User: The target is AP complex subunit sigma from Teleostei.

Target sequence: MIKFLLMVNKQGQTRLSKYYEAVDLGKRAALEADVVRGCLARRKEECSFVEYKDYKLVYRQYAALFIVVGVTENENELSIYELVHNFVEVLDKYFSRVSELDIMFNLDKVHIILDEMILNGHIVETNKNRILAPLLALDKMTES

Starting minibinder sequence: SLKLKDVKLKAEFKIKNGFLNIFVEFEDEDVSYDIKFDVMEEIVKIIEKYFKDIESISYSFFGNSMFILLRLKNLNQ

Expert: All structures and binding outcomes here are computational estimates, and none has been measured.

User: How does the binder substitution Phe62Gly look for binding?

Expert: Unremarkable, with predicted binding about unchanged. The ring lies against target Arg15, Glu100, Leu101 and Met104. Glycine gives that up but makes a backbone hydrogen bond with target Gln13, which may compensate. The starting design remains the current lead.

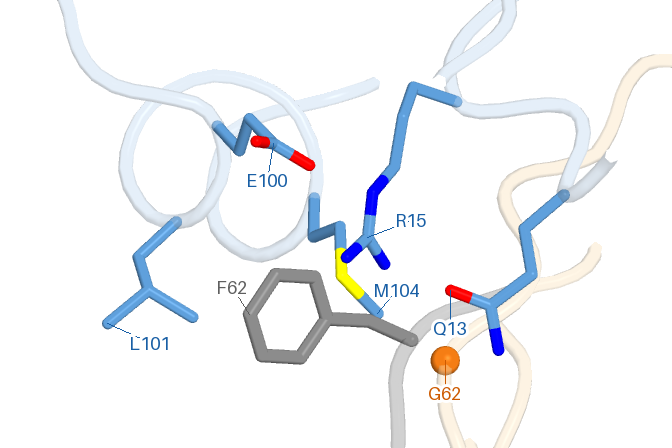
Phe62Gly near target Gln13, Arg15, Glu100, Leu101 and Met104, with the old side chain gray, the new residue orange and target residues blue. Here and below, any dashes link polar atoms that lie close in one sampled model; the description keeps to bonds found in a majority of the models.

User: Would the Phe19Val/Arg71Lys mutant hurt the binder's grip?

Expert: Yes, it is predicted to weaken binding greatly. Lys71 keeps arginine's salt bridge to target Asp115, but Val19 loses the ring's contact with target Asp108, and binder Asn17 lets go of Asp108 too. The smaller residue at 19 is the likelier cause, though the substitutions are not separated.

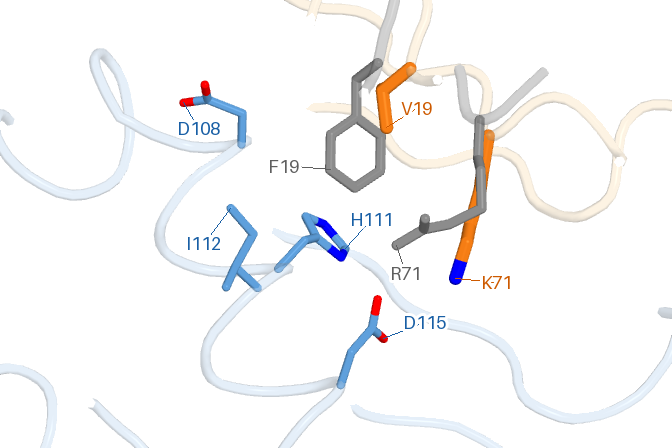
Phe19Val/Arg71Lys with target Asp108, His111, Ile112 and Asp115.

User: I need a binder at least as good as the current lead. Does Phe19Tyr clear that bar?

Expert: Yes, it roughly matches it in the predictions. Tyrosine keeps an aromatic ring against target Asp108 and adds a hydrogen bond to target Asp115. That bond brings no clear gain, so Phe19 stays.

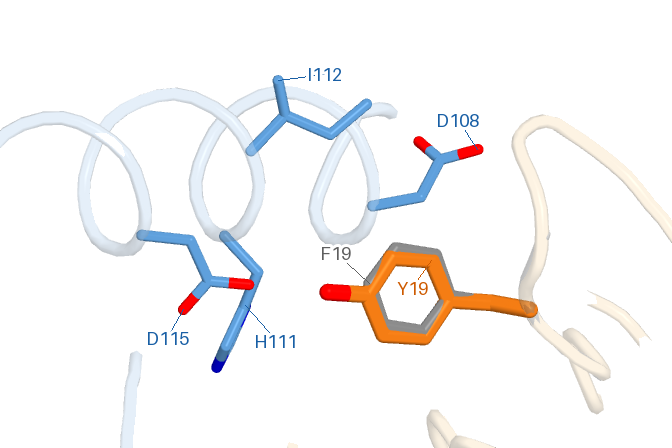
Phe19Tyr with target Asp108 and Asp115.

User: Briefly: Gly63Asp and binding?

Expert: Impairs it, as modelled. This loop glycine has no lasting target contact, while aspartate hydrogen-bonds to target Gln13. However, binder Tyr33 loses its hold on Gln13 and the target's Thr14 backbone, and binder Phe62 leaves target Glu100. The new bond seems to come at the expense of existing contacts.

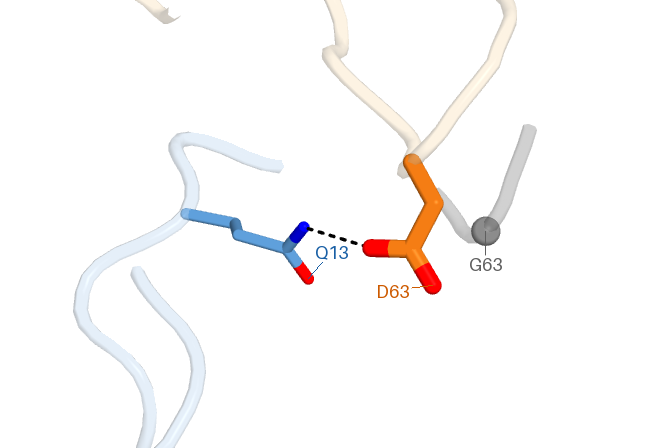
Gly63Asp beside target Gln13.

User: Suppose someone swapped in Lys16Arg/Ile57Val. Would that be an upgrade?

Expert: Yes, a predicted upgrade, and this mutant becomes the current lead. Arg16 keeps lysine's salt bridge to target Asp108, and its broader charged group also hydrogen-bonds to the backbone of target Phe105. Val57 loses isoleucine's contact with target Leu25 but retains the backbone hydrogen bond with target Arg28. Either substitution could account for the gain.

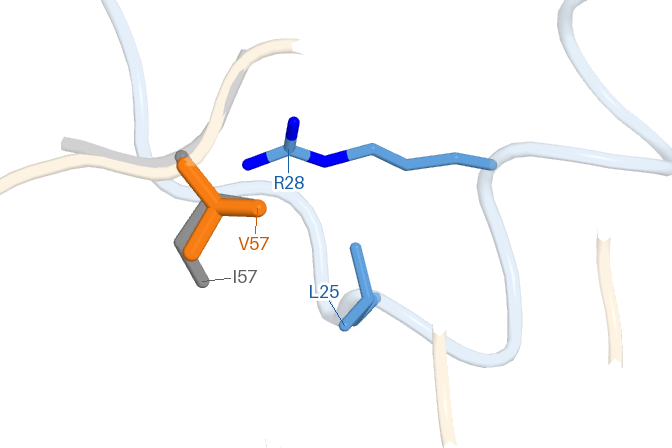
Ile57Val with target Leu25 and Arg28.

User: Does Val44Ile/Leu69Phe retain less affinity than the current lead?

Expert: Yes, far less is expected, and no reliable bound arrangement emerges. In the lead, Val44 touches target Leu25, and Leu69 nestles against target Leu107, Asp108 and His111. Both replacements are larger, so crowding is plausible, but there are no trustworthy new contacts to check.

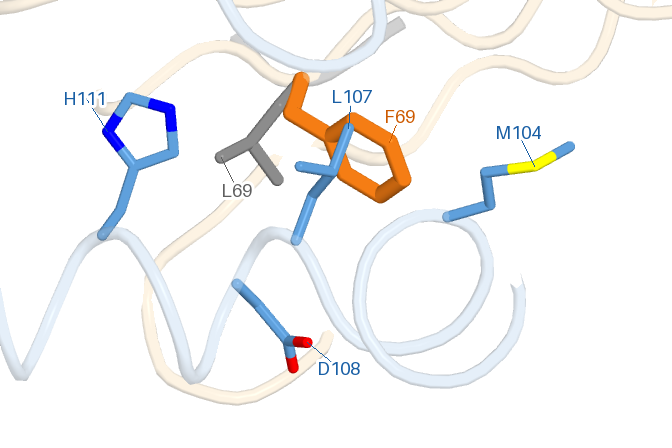
Leu69Phe with target Met104, Leu107, Asp108 and His111.

User: How does Glu41Leu look for binding?

Expert: Neutral, with little predicted change. Glutamate in this helix already rests against target Leu25, and leucine extends the contact to target Gly26. Neither the charge nor a greasier surface appears decisive, and Glu41 stays.

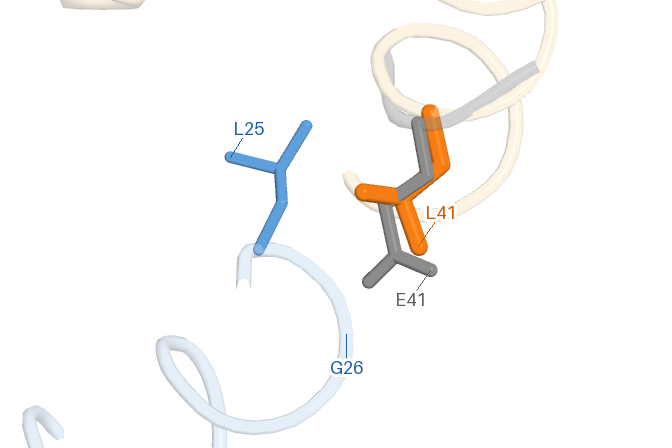
Glu41Leu beside target Leu25 and Gly26.

User: Would Arg16Lys/Phe23Leu hurt the binder's grip?

Expert: No, predicted binding holds steady, and the lead is unchanged. Lys16 keeps the salt bridge to target Asp108 but drops the hydrogen bond to target Phe105. Leu23 sits against Phe105, which Phe23 only grazes, and binder Ser65 and Phe67 reach target Met104 and Leu107, respectively. These gains may offset the lost bond.

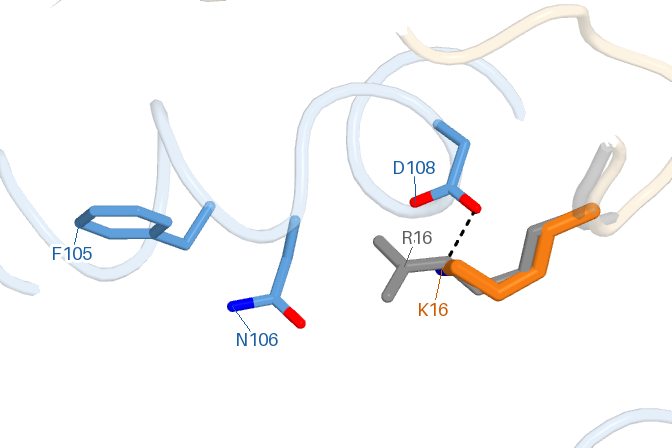
Arg16Lys with target Phe105, Asn106 and Asp108.

User: Is Ser58His/Tyr59Gln at least as good as the current lead?

Expert: No, it is predicted to fall short. His58 gains contact with target Lys18 but loses serine's hydrogen bond to target His111. Gln59 hydrogen-bonds to target Ser17, Arg28 and Glu32, yet gives up tyrosine's close fit against target Thr14, Arg28 and Glu32. Polar bonds may be a poor substitute for that broad ring, although His58 could share the blame.

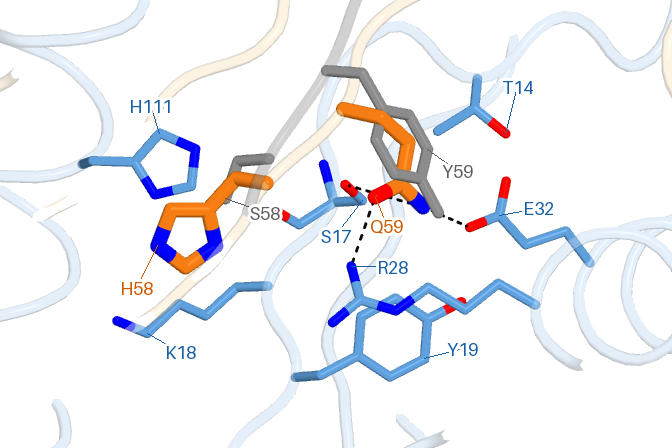
Ser58His/Tyr59Gln with target Thr14, Ser17, Lys18, Arg28, Glu32 and His111.

User: Briefly: Arg16His and binding?

Expert: The prediction is that it impairs it. Arginine's salt bridge to target Asp108 and hydrogen bond to target Phe105 disappear, and histidine only brushes target Asp108 and Thr142. Being shorter and mostly uncharged, it probably cannot do what arginine and lysine do here.

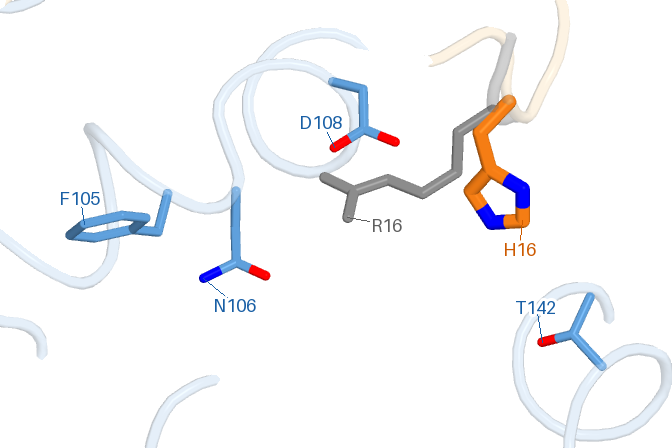
Arg16His with target Phe105, Asp108 and Thr142.

User: Would swapping in Phe19Leu/Val57Ile be an upgrade?

Expert: No, a large predicted downgrade. Ile57 regains its contact with target Leu25, and Leu19 still touches target Asp108, but binder Asn17 no longer rests against Asp108. Alongside the valine and tyrosine mutants, this suggests that position 19 prefers an aromatic ring, though restoring Ile57 may also cost something.

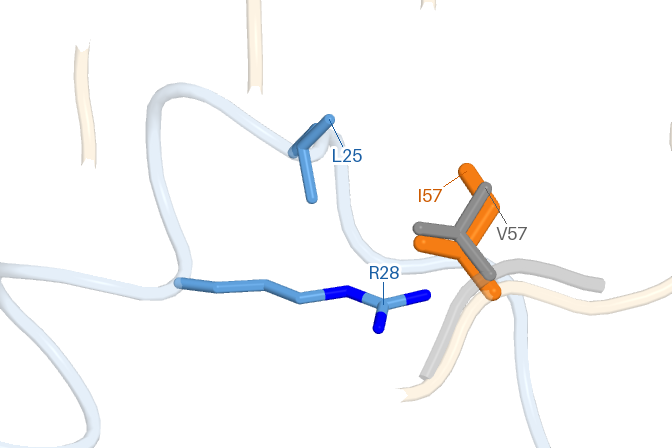
Val57Ile with target Leu25 and Arg28.

User: Does Tyr33Ala/Phe61Tyr retain less affinity than the current lead?

Expert: Yes, much less by prediction. Alanine removes Tyr33's contact with target Gln13 and its hydrogen bonding to target Thr14. Tyr61 preserves the backbone bonds with target Thr14 and Arg15 and leans against Thr14. Losing Tyr33 is the more apparent cause, but it is not tested alone.

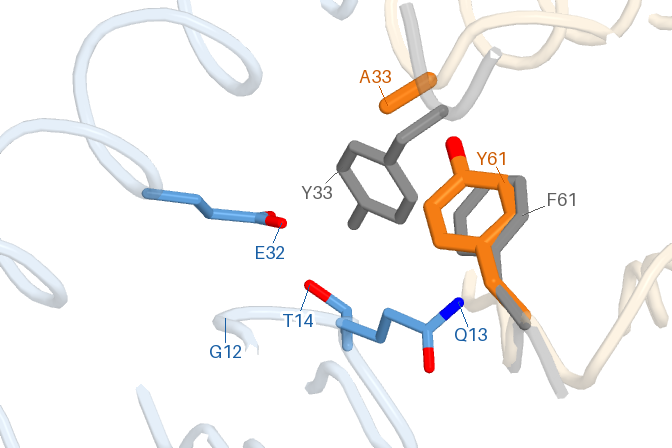
Tyr33Ala/Phe61Tyr with target Gly12, Gln13, Thr14 and Glu32.

User: How does Glu41Arg/Met66His look for binding?

Expert: Poor; modelled binding deteriorates. Arg41 touches target Leu25 as glutamate does, and neither residue at 66 has a stable target contact. Elsewhere, binder Tyr33 slips from target Gln13 and the Thr14 backbone. The effect may be indirect, since contacts at the substituted positions do not explain it.

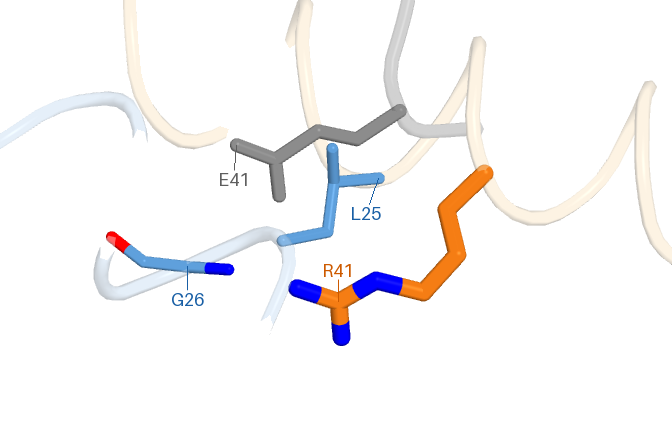
Glu41Arg beside target Leu25 and Gly26.

User: Would Phe37Glu hurt the binder's grip?

Expert: Yes, a severe weakening is predicted. Phe37, on the binder's helix, covers target Arg28 and Ala29. Glutamate loses that contact and puts a negative charge near target Glu32, so lost packing and repulsion probably act together.

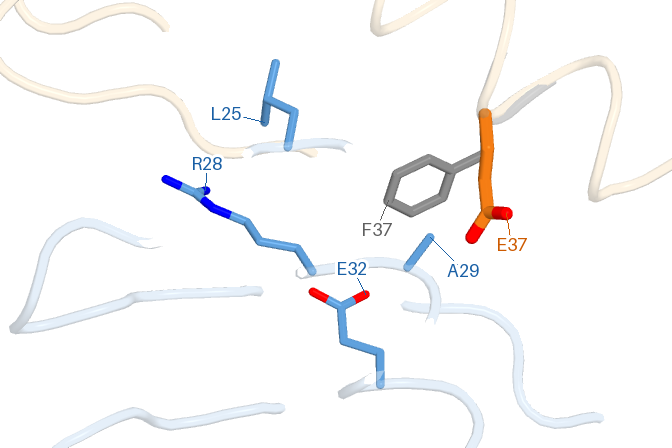
Phe37Glu with target Leu25, Arg28, Ala29 and Glu32.

User: Does Arg16Ala/Leu69Gly at least match the current lead?

Expert: No, it falls far short in the predictions, with no convincing bound structure. The substitutions remove Arg16's salt bridge to target Asp108 and the leucine side chain lying against target Leu107, Asp108 and His111. Both serve the same target helix, and their separate costs cannot be told apart.

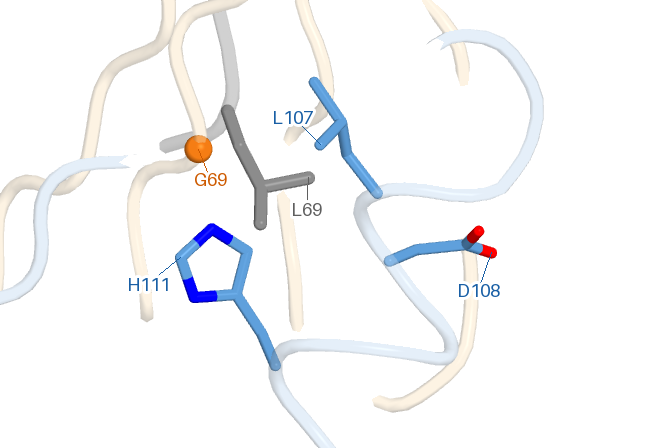
Leu69Gly with target Leu107, Asp108 and His111.

User: Briefly: Arg71Met and binding?

Expert: Essentially no predicted effect, so Arg71 stays. Arginine forms a salt bridge with target Asp115 but also sits near the positively charged target Lys18. Methionine makes no persistent contact, so losing the attraction and the repulsion together may roughly cancel.

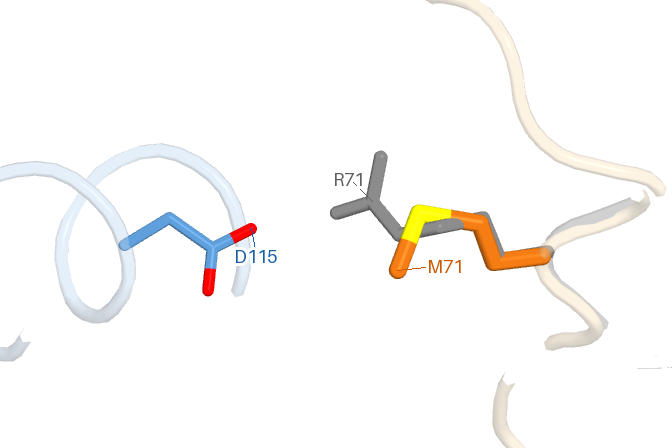
Arg71Met near target Asp115.

User: Suppose someone swapped in Val57Tyr/Tyr59Lys. Is that an upgrade?

Expert: No, a steep computed downgrade, leaving no dependable binding position. In the lead, these strand residues form backbone hydrogen bonds with target Arg28 and Ser17, respectively, and Tyr59 also hydrogen-bonds to target Glu32. Added bulk at 57 or a lost ring and a positive charge near Arg28 at 59 could be responsible, but both explanations are conjecture.

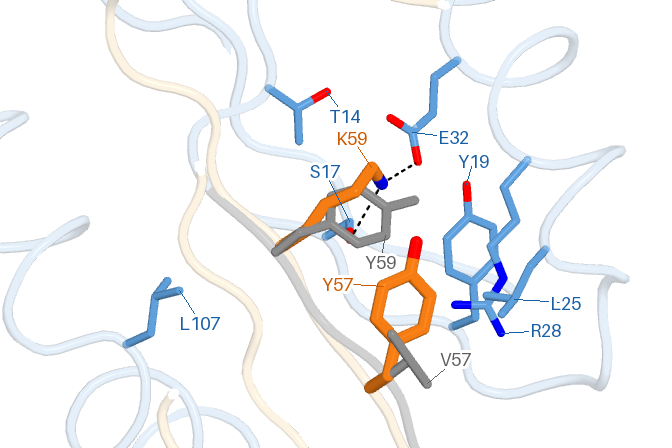
Val57Tyr/Tyr59Lys with target Thr14, Ser17, Leu25, Arg28 and Glu32.

User: Does Phe67Val retain less affinity than the current lead?

Expert: No, it is predicted to hold more, and it becomes the current lead. Phenylalanine on this strand contacts target Met104 and Phe105. Valine keeps Met104 and trades Phe105 for target Leu107, while binder Ser65 also reaches Met104. The smaller side chain may let the strand settle more snugly against this hydrophobic patch.

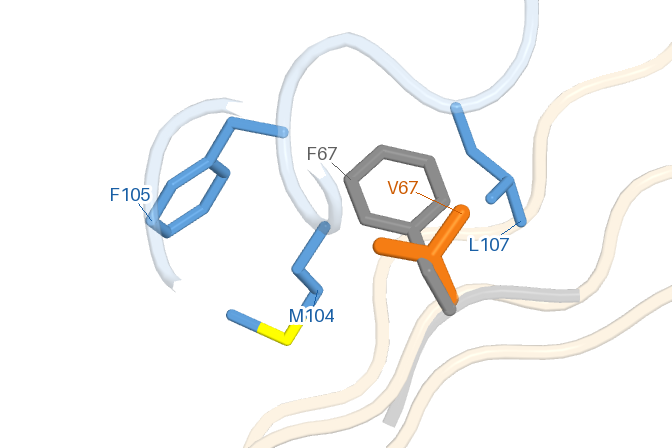
Phe67Val with target Met104, Phe105 and Leu107.

User: How does Met40Phe/Ser60Val look for binding?

Expert: Very poor; predicted binding drops sharply. Phe40 touches target Leu25 as methionine does. Val60 keeps contact with target Met104 and Leu107 and touches target Arg15, but lacks serine's hydroxyl and loses the hydrogen bond to the Arg15 backbone. Binder Tyr33 also loses contacts. That missing bond may matter, though extra bulk at 40 could too.

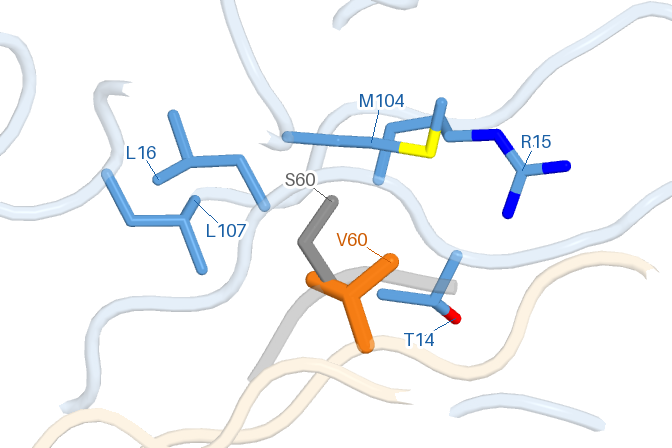
Ser60Val with target Thr14, Arg15, Met104 and Leu107.

User: Which design comes out best overall?

Expert: The one carrying Lys16Arg/Ile57Val/Phe67Val. It is predicted to bind far better than the starting design, with a confidently modelled interface.

Final sequence: SLKLKDVKLKAEFKIRNGFLNIFVEFEDEDVSYDIKFDVMEEIVKIIEKYFKDIESVSYSFFGNSMVILLRLKNLNQ

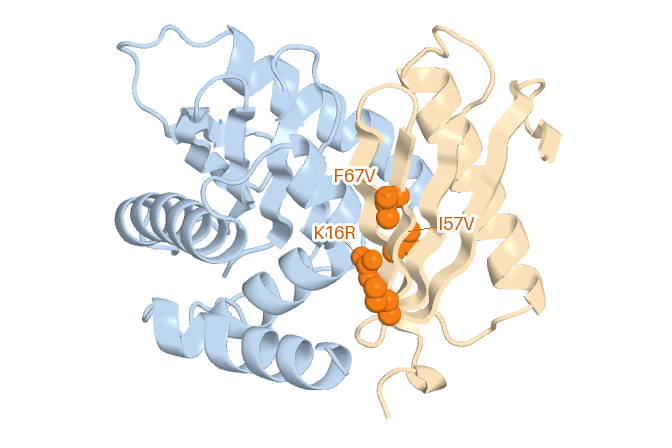
The whole final complex, with the target pale blue, the binder pale orange and side chains that differ from the start as orange spheres.

User: What does this target want from a binder?

Expert: The predictions favor a strand, binder residues 57 to 61, that hydrogen-bonds to the target's Thr14, Arg15, Ser17 and Arg28. The best design has valine at 57, serines at 58 and 60, and tyrosine at 59. On the binder's helix, they favor Tyr33 against target Gln13 and Thr14, and Phe37 over target Arg28 and Ala29.

Around target Asp108, they favor a long, positive side chain at binder 16, an aromatic ring at 19, and undisturbed contact from binder Asn17. The target's Met104 and Leu107 patch suits modest hydrophobic residues, with valine at binder 67 and leucine at 69. The evidence for 19, 33, 57 to 60 and 69 rests largely on paired substitutions and is less certain.

Binder positions 41, 62 and 71 each tolerate a very different residue. The predictions argue against a negative charge at 37, aspartate at 63 and histidine at 16. They also favor preserving the existing fit over simply adding hydrogen bonds, since several mutants gain one with no modelled improvement in binding.